Target, a carboxymuconolactone decarboxylase family protein from Gammaproteobacteria (possibly one domain of it): MSAEITPTIAPIPPQAWTEEILDALGAFPSSLNFVYSKWQENSDDHRGRAILGFLAHYPELAKAFLTLNKHVAIDTLLSTRDKELIILRTTWLRRADNEFAQHIILGKRAGLVSEDIERVTQGPEAPGWQHNDAALVQAVDDIVEKDRVCPSTMAALAESYSNKEIMDMIFLVGNYSVLGSAVNSFDIPLDPGLEAHDPQISEFLNHWRHQRH
Starting binder, a 65-residue minibinder: SNEQERKFAKVAFKYLMEEAEEKGVTFGEKKEQMQDALEAENFDPTKGLILFKEINDLLEKAERR

The two are predicted to dock like this:
């Protein structure tokens, strides 16, 4: 008989968020306010509820994590486009499927095109990367595979990015890696209805993620 | 109960006001209208959401400049 069972933590829904939970989740205010708006209008757009409802189980940790998440997602020195490219490669490699799917939406809003999303799944060696894109993708792969940005990648990045921007890249990779590990370990479900937002989300959820090594 | 809706709306409004302060944006009577709605004996969640969206829209327009 099995002596160990991995616990499943069901996300706490917005109707059950206490004042303590709301205070902690407010460390990333625009994320919380997006959920407020969609929840209050009874929208079918449930983006953010699974992640915030998971974090709601541990308000102190949620507050610390979301404070960093706000910096790397909003207050970063990186352009929105570069930031989204890094998030997409990170969440692809870490199998953080909820975040990868949502960031197809945000990445395209930031100027990534359908071909960039496809290239993210192939990696830094894919043909057609522009300007710094291949170096950004390579930096993610270096960190994930080797626990550092490798010296040749650092040299390439330094031609266009400051040390603070490279620090932002590294902490962004770490932030989404940690989130991916947590949600995967507890089997947190995808937010429903993600595929309605973009046909590439449907392609990812139904095909790409199942063909990955 | 509308009390969870009021509670969440209060927190959402708090963060809109913090953003407004950081950006130097003011709303005139919309701020007072929202405060009155939040303090009403019987909170109306639809009115709260309308005011939230109007304030949020003003903050977004200020960003585009």
């Amino acid at each position: 008989m099995s002596a160990e069972i991995t616990p499943t933590i069901a996300p706490i829904p917005p109707q059950a968020w206490t004042e303590e939970i709301l205070d902690a989740l407010g460390a990333f205010p625009s994320s919380l306010n997006f959920v407020y708006s969609k929840w209050q209008e009874n929208s079918d757009d449930h983006r953010g509820r699974a992640i915030l409802g998971f974090l709601a189980h541990y308000p102190e940790l949620a507050k610390a994590f979301l404070t960093l998440n706000k910096h790397v997602a909003i207050d970063t020195l990186l352009s929105t486009r570069d930031k989204e490219l890094i998030i997409l490669r990170t969440t692809w490699l870490r199998r953080a499927d909820n975040e990868f799917a949502q960031h197809i939406i945000l990445g395209k809003r930031a100027g990534l095109v359908s071909e960039d999303i496809e290239r993210v799944t192939q990696g830094p060696e894919a043909p057609g990367w522009q300007h710094n894109d291949a170096a950004l993708v390579q930096a993610v792969d270096d960190i994930v595979e080797k626990d550092r940005v490798c010296p040749s990648t650092m040299a390439a990045l330094a031609e266009s990015y400051s040390n603070k921007e490279i620090m932002d890249m590294i902490f962004l990779v770490g932030n989404y890696s940690v989130l991916g590990s947590a949600v995967n370990s507890f089997d947190i479900p995808l937010d429903p209805g993600l595929e309605a937002h973009d046909p590439q989300i449907s392609e990812f959820l139904n095909h790409w993620r199942h063909q990955r090594h | 109960s509308n009390e969870q809706e009021r509670k969440f709306a209060k927190v959402a409004f708090k963060y809109l006001m913090e953003e407004a302060e950081e950006k130097g944006v003011t709303f005139g009577e919309k701020k007072e209208q929202m405060q009155d709605a939040l303090e009403a004996e019987n909170f109306d969640p639809t009115k709260g959401l309308i005011l939230f969206k109007e304030i949020n829209d003003l903050l977004e327009k200020a960003e585009r400049r």

The site on the target is mostly helical. Trp17, Leu22, Leu32, Val35, Tyr36 and Trp39 give it a greasy, aromatic middle, while Glu19, Asp23, Glu41 and Lys70 add charge around it. The binder meets it with helices 1 and 3. From helix 1, Phe8 reaches into the greasy middle, and the side chain of Gln4 hydrogen-bonds to the target's backbone at Pro14 and Trp17. From helix 3, Leu49 and Phe52 add contacts, and Lys53 forms a salt bridge with the target's Glu41. Every structure and every verdict below is computed; no binding has been measured.

## Trial 1: positions 11, 16 and 53

What happens with threonine in place of Val11, phenylalanine in place of Leu16 and methionine in place of Lys53? In the starting binder, which is the first current lead, Val11 rests on the target's Leu22, Leu16 only grazes Asn33, and Lys53 pairs with Glu41.

The triple mutant scores far below the current lead, which stays in place. The model finds no reliable placement for it, so there are no new contacts to read. Losing the positive charge opposite Glu41 may contribute, but the three mutations cannot be separated.

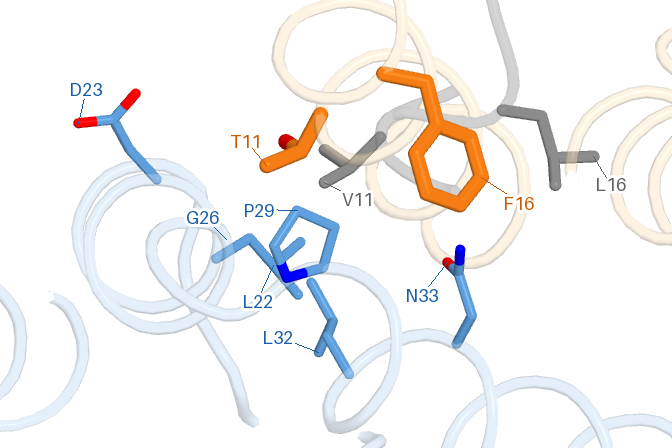
Threonine in place of Val11 and phenylalanine in place of Leu16, near the target's Leu22, Asp23, Gly26, Pro29, Leu32 and Asn33, with the old side chains gray, the new ones orange and the target's residues blue. These views use one predicted model apiece and draw its polar contacts as dashes; the discussion ignores those that don't recur across predictions.

## Trial 2: position 8

Can leucine in place of Phe8 do the same job? Phe8 sits on helix 1 and touches the target's Trp17, Leu22, Leu32, Val35, Tyr36 and Trp39, more residues than any other binder side chain.

It is predicted to bind far worse, and the current lead is kept. No dependable pose emerges. Leucine is greasy too, but it is smaller and has no aromatic ring, which probably leaves this pocket poorly filled.

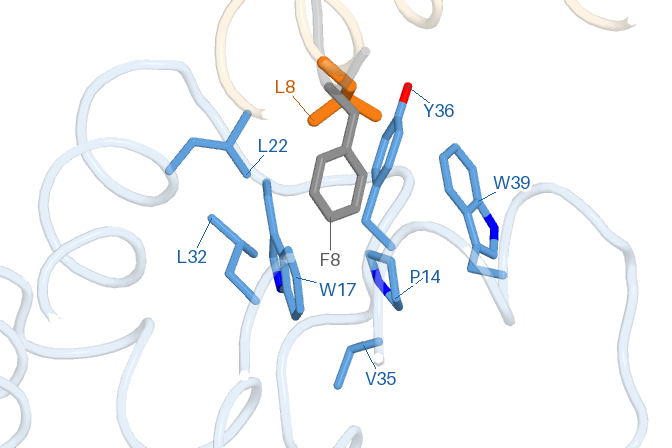
Leucine in place of Phe8, with the target's Pro14, Trp17, Leu22, Leu32, Val35, Tyr36 and Trp39.

## Trial 3: position 49

How much does one carbon matter on helix 3? This mutation puts valine in place of Leu49, which lies against the target's Ser37, Gln40 and Glu41.

By the score, valine is greatly inferior, and Leu49 remains. Again the model cannot place the variant with confidence. The likely reason is reach: valine is shorter than leucine.

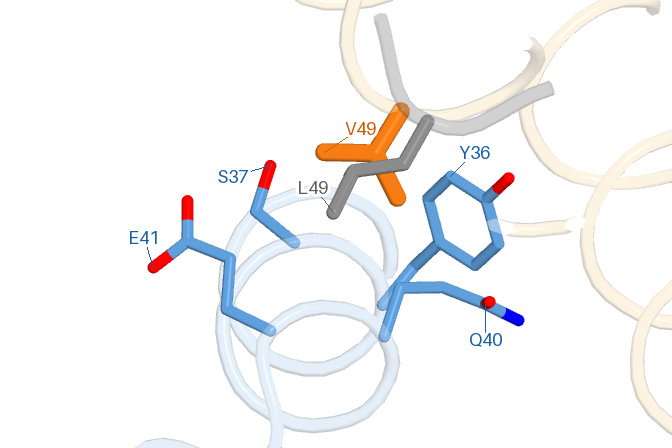
Valine in place of Leu49, with the target's Tyr36, Ser37, Gln40 and Glu41.

## Trial 4: positions 8, 16 and 49

What if asparagine in place of Phe8 comes together with phenylalanine in place of both Leu16 and Leu49? The old Phe8 fills the aromatic middle, Leu16 grazes Asn33, and Leu49 covers Ser37, Gln40 and Glu41.

The combination comes out behind in the prediction, and the current lead holds. The binder shifts on the target. Asn8 now hydrogen-bonds to the backbone of Trp17 and Glu19 and touches Thr18 and Leu22; Phe16 rests on Asn33, and Phe49 keeps only Gln40. Polar asparagine probably repays little of the greasy contact lost at position 8, though the other two mutations may share the blame.

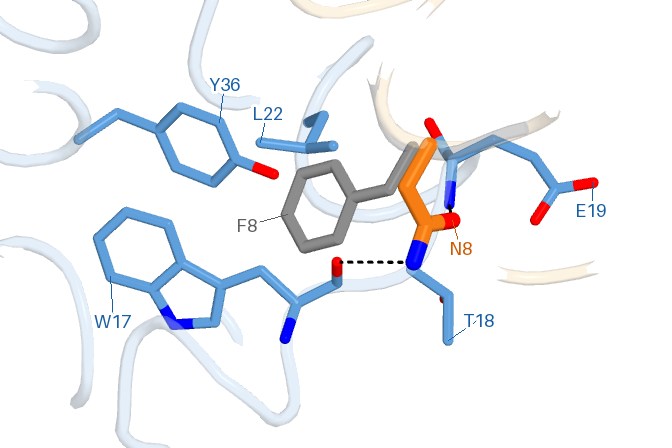
Asparagine in place of Phe8, the old binder laid onto the new pose, with the target's Trp17, Thr18, Glu19, Leu22 and Tyr36.

## Trial 5: positions 7, 19 and 59

Consider leucine in place of Lys7, aspartate in place of the binder's Glu19 and phenylalanine in place of Leu59. Lys7 lies against the target's Glu19 and Leu22; the other two have no steady contact with the target. Does the set help?

It is predicted to bind better, and all three mutations carry forward into a new current lead. Leu7 touches the same two target residues. The binder's Asp19 meets Pro29 and forms a salt bridge with Lys70, despite the like charge of Asp75 nearby. Lys14 now pairs with the target's Asp23, and Tyr15 hydrogen-bonds to that residue's side chain and backbone, while Ala12 loses its backbone hydrogen bond to Asn33. The added charge pairing may help, but no single mutation can claim the gain, and Phe59 still touches nothing on the target.

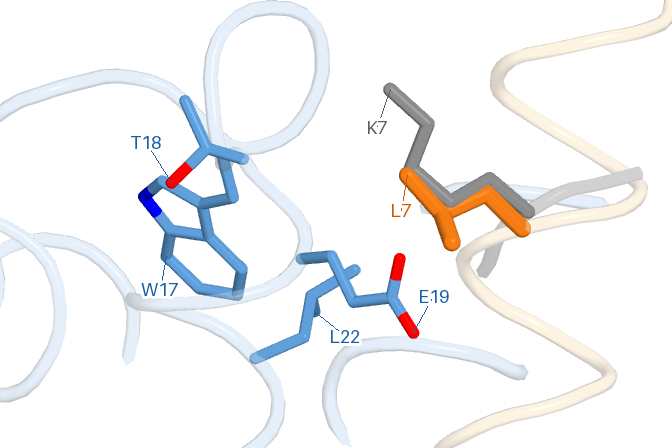
Leucine in place of Lys7, with the target's Trp17, Thr18, Glu19 and Leu22.

## Trial 6: positions 7, 19 and 49

Now methionine in place of Leu7, glutamate in place of the binder's Asp19 and glutamine in place of Leu49 are made together. Leu7 covers the target's Glu19 and Leu22, Asp19 pairs with Lys70, and Leu49 touches Tyr36, Ser37, Gln40 and Glu41. Is this an even trade?

The score falls far below that of the current lead, which is unchanged. With no trustworthy pose, the contacts cannot say why. Polar glutamine is a doubtful stand-in for leucine, but nothing here isolates it.

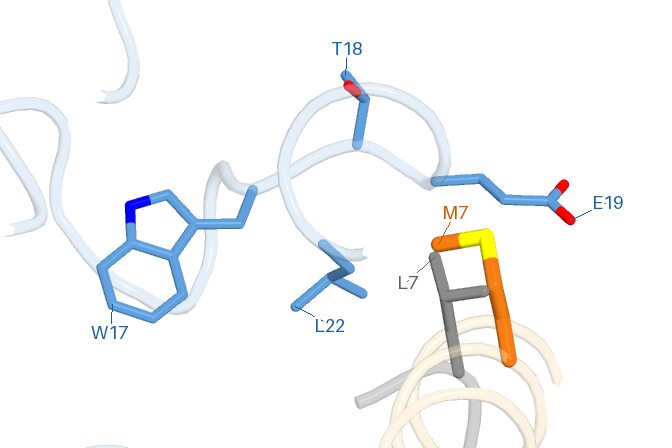
Methionine in place of Leu7, with the target's Trp17, Thr18, Glu19 and Leu22.

## Trial 7: position 7

Would valine in place of Leu7, tried alone, still cover the target's Glu19 and Leu22?

The variant comes out far behind in the prediction, so Leu7 stays. Valine still touches Glu19 but no longer Leu22, probably because it is shorter. Nearby, Gln4 loses its hydrogen bond to the backbone of Pro14 and its contact with Gln15.

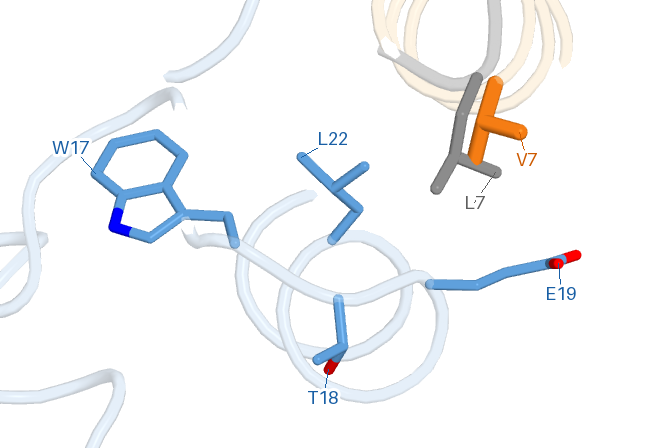
Valine in place of Leu7, with the target's Trp17, Thr18, Glu19 and Leu22.

## Trial 8: position 49

Leu49 sits beside the target's acidic Glu41, as well as Tyr36, Ser37 and Gln40. Does arginine in place of Leu49 profit from that acid?

Arginine is predicted to bind far worse, and the current lead survives. It touches only Gln40 and makes no salt bridge with Glu41; Lys53 loses the one it had, and Ala12 loses Tyr36. A long charged side chain seems a poor substitute for leucine's compact greasy contact.

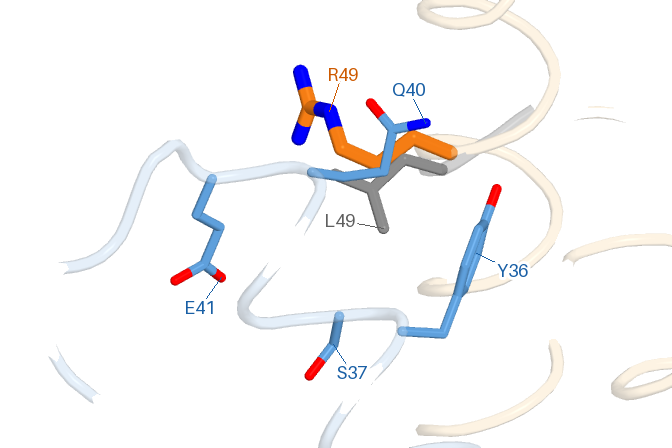
Arginine in place of Leu49, with the target's Tyr36, Ser37, Gln40 and Glu41.

## Trial 9: positions 7, 8 and 49

How does the interface respond to glutamate in place of Leu7, methionine in place of Phe8 and lysine in place of Leu49? The three old residues cover, in turn, Glu19 and Leu22; the aromatic middle; and the stretch from Tyr36 to Glu41.

By the score the triple mutant is far inferior, and none of it is kept. The binder shifts. Glu7 faces the like charge of the target's Glu19, Met8 holds only Leu22, and Lys49 just grazes Gln40. Gln4 loses its hydrogen bonds to the target's backbone, while Tyr15, Asp19 and Phe52 pick up Leu32, Ser30 and Gln40. Repulsion at position 7 is a plausible part of the cause, but the shares are unknown.

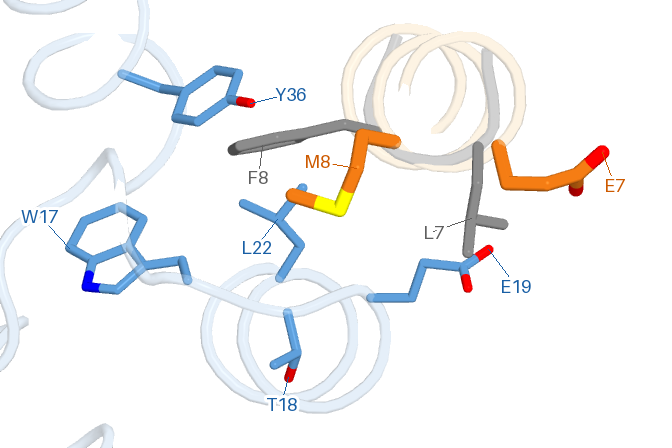
Methionine in place of Phe8 and glutamate in place of Leu7, the old binder laid onto the new pose, with the target's Trp17, Thr18, Glu19, Leu22 and Tyr36.

## Trial 10: position 8

Asparagine in place of Phe8 has appeared only in company. What does it do alone, where Phe8 touches Trp17, Leu22, Leu32, Val35, Tyr36 and Trp39?

It scores far below the current lead, and Phe8 remains. This time no reliable pose is found. The likely reason is that a small polar side chain suits these greasy, aromatic neighbors badly.

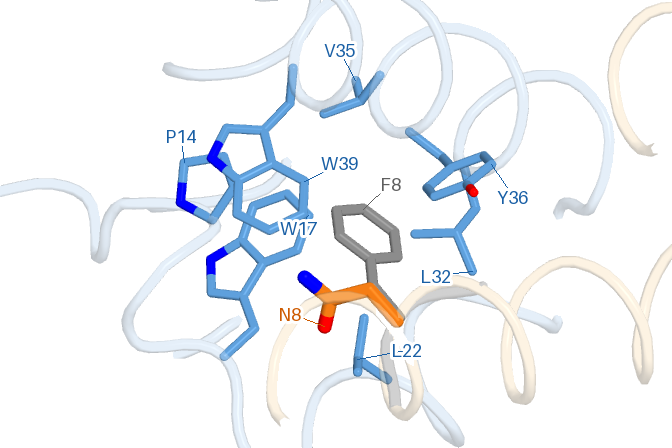
Asparagine in place of Phe8, the variant laid onto the earlier design's pose, with the target's Pro14, Trp17, Leu22, Leu32, Val35, Tyr36 and Trp39.

## Trial 11: position 7

If leucine covers the target's Glu19 and Leu22, does a larger greasy side chain, phenylalanine in place of Leu7, cover them better?

The prediction puts it far behind, and the current lead stands. The model commits to no pose. Phenylalanine may simply be too bulky here.

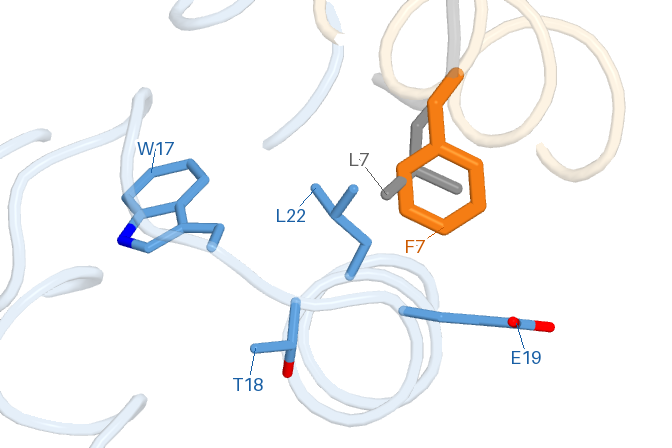
Phenylalanine in place of Leu7, with the target's Trp17, Thr18, Glu19 and Leu22.

## Trial 12: position 8

What does a negative charge do in the aromatic middle? Here aspartate takes the place of Phe8, with its six target contacts.

Binding is predicted to be far worse, and the mutation is dropped. No firm placement results. A charged side chain probably pays a high price for being buried among greasy residues.

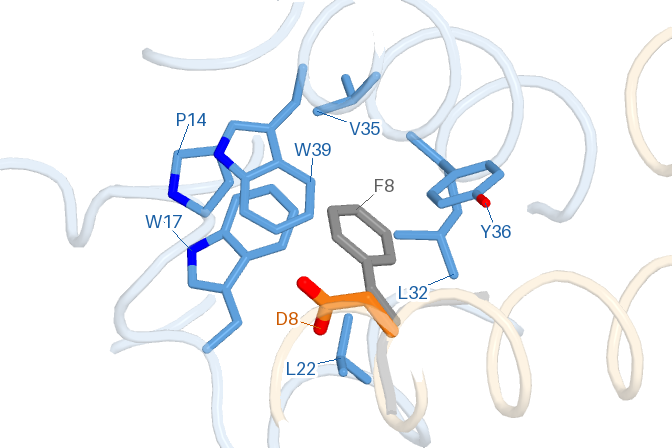
Aspartate in place of Phe8, the variant laid onto the earlier design's pose, with the target's Pro14, Trp17, Leu22, Leu32, Val35, Tyr36 and Trp39.

## Trial 13: position 11

Val11 on helix 1 rests on the target's Leu22. Does isoleucine in place of Val11, one carbon larger, change anything?

Isoleucine is superior by the score and becomes part of the current lead. Its listed contact is the same, Leu22. The extra carbon may fill the space beside that leucine a little better.

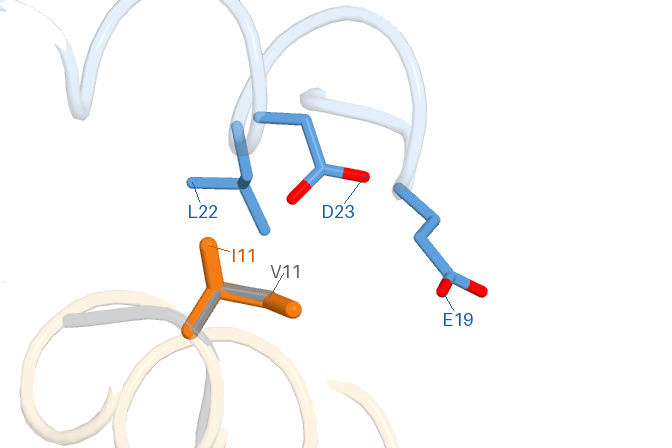
Isoleucine in place of Val11, with the target's Glu19, Leu22 and Asp23.

## Trial 14: positions 4, 19 and 49

Take isoleucine in place of Gln4, glutamate in place of the binder's Asp19 and histidine in place of Leu49. Gln4 hydrogen-bonds to the backbone of Pro14 and Trp17 and touches Gln15 and Trp39; Asp19 pairs with Lys70; Leu49 covers Tyr36 to Glu41. Can the new trio match that?

It comes out far behind, and the current lead is retained. Ile4 keeps only Trp39, and the binder's Glu19 still pairs with Lys70. His49 hydrogen-bonds to Glu41 but loses Tyr36, and Lys53 loses its salt bridge with Glu41. Isoleucine's side chain cannot hydrogen-bond, which may matter, though the trio cannot be untangled.

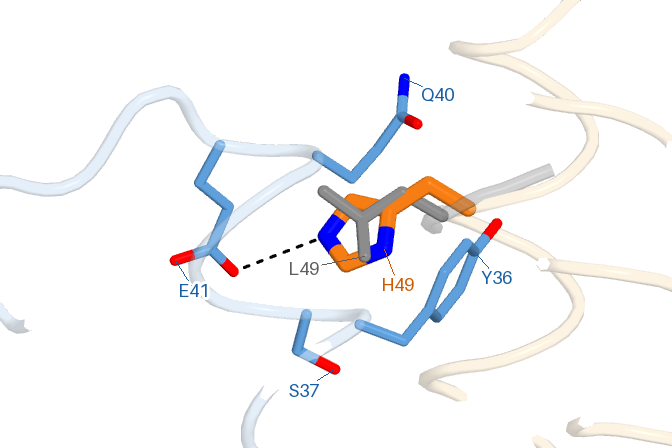
Histidine in place of Leu49, with the target's Tyr36, Ser37, Gln40 and Glu41.

## Trial 15: position 5

Glu5 lies against the target's Trp39 and Gln40. With a tryptophan so close, is leucine in place of Glu5 a good match?

Leucine is predicted to bind far worse, so Glu5 stays. Yet it touches the same two residues. Elsewhere, Gln4 loses its hydrogen bond to the backbone of Pro14, and the binder's Glu22 loses its salt bridge with Lys70. Those losses may contribute, but the contacts at position 5 don't explain so large a drop.

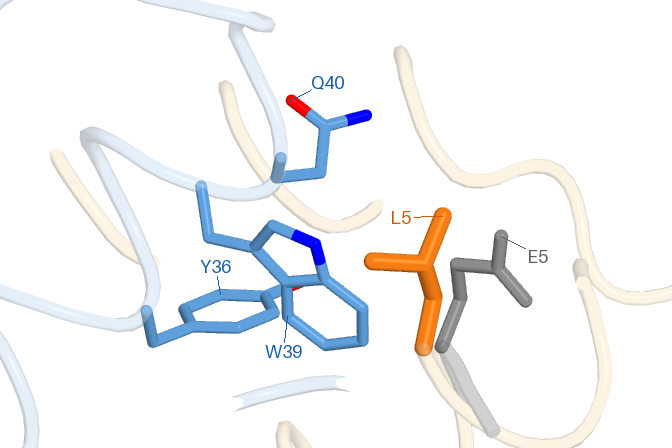
Leucine in place of Glu5, with the target's Tyr36, Trp39 and Gln40.

## Trial 16: position 48

Gly48 on helix 3 only grazes the target's Tyr36. Does alanine in place of Gly48 make a difference?

Alanine scores above the current lead and takes over. It still only grazes Tyr36, so contacts don't account for the gain. Alanine generally suits a helix better than glycine does, and a steadier helix may be the reason.

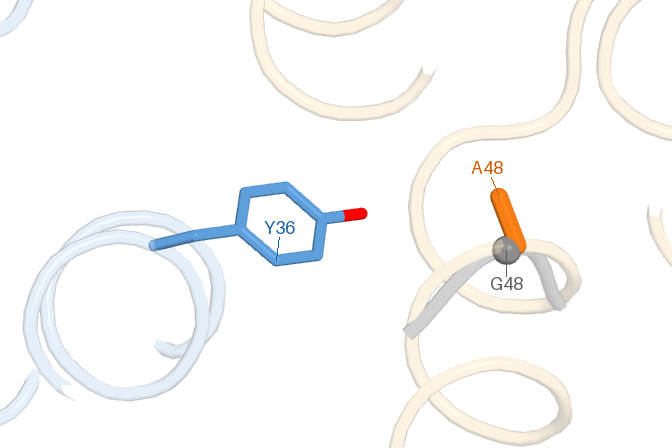
Alanine in place of Gly48, with the target's Tyr36.

## Trial 17: position 48

Does a still larger side chain, leucine in place of Ala48, gain more from Tyr36?

Leucine is inferior by the score, and Ala48 remains. It too merely grazes Tyr36. Ala12 trades Tyr36 for Leu32, Tyr15 loses its hydrogen bond to the backbone of Asp23, and the binder's Glu22 loses its salt bridge with Lys70. Leucine's bulk may disturb the fit.

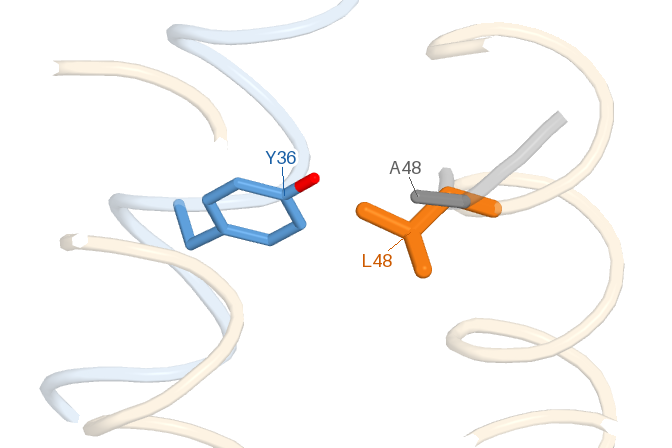
Leucine in place of Ala48, with the target's Tyr36.

## What this target wants from a binder

The overall best is the design from trial 16, predicted to bind far better than the start. It carries Leu7, Ile11, Asp19, Ala48 and Phe59: SNEQERLFAKIAFKYLMEDAEEKGVTFGEKKEQMQDALEAENFDPTKALILFKEINDLFEKAERR

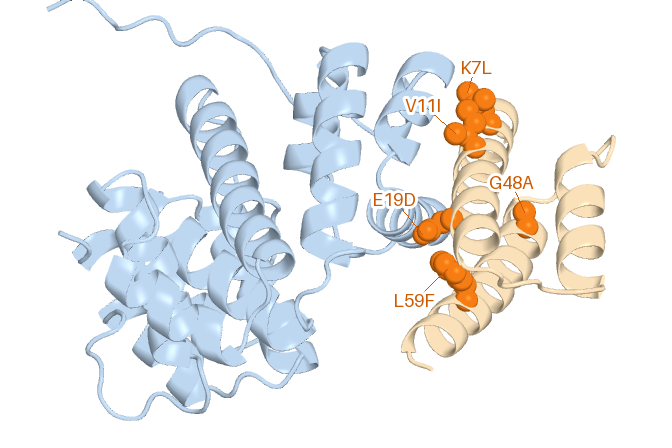
The whole final complex, with the target pale blue, the binder pale orange and the side chains that differ from the start shown as orange spheres.

The predictions favor a large aromatic side chain at position 8, set among the target's Trp17, Leu22, Leu32, Val35, Tyr36 and Trp39. Leucine, asparagine and aspartate each fail there alone, and methionine fails in company. They also favor leucine at positions 7 and 49: valine is far worse at both, as are phenylalanine at 7 and arginine at 49. Other replacements at these two positions lose only within groups, so their own effects stay uncertain.

At position 11, isoleucine is preferred to valine. At position 48, small alanine is preferred to both glycine and leucine. Glu5 is worth keeping, even though its contacts don't show why.

Around the greasy middle, polar and charged partners look useful: Gln4 for the target's backbone, Lys14 and Tyr15 for Asp23, the binder's Asp19 and Glu22 for Lys70, and Lys53 for Glu41. That advice is less certain, because Gln4, Asp19 and Lys53 were changed only alongside other residues, and Lys14, Tyr15 and Glu22 never were. The benefit of Leu7 over the original lysine, like that of Asp19 and Phe59, comes from one shared trial and can't be divided.

What to avoid, on these predictions, is polarity or charge at position 8, a side chain shorter or bulkier than leucine at position 7, and a shorter or charged one at position 49.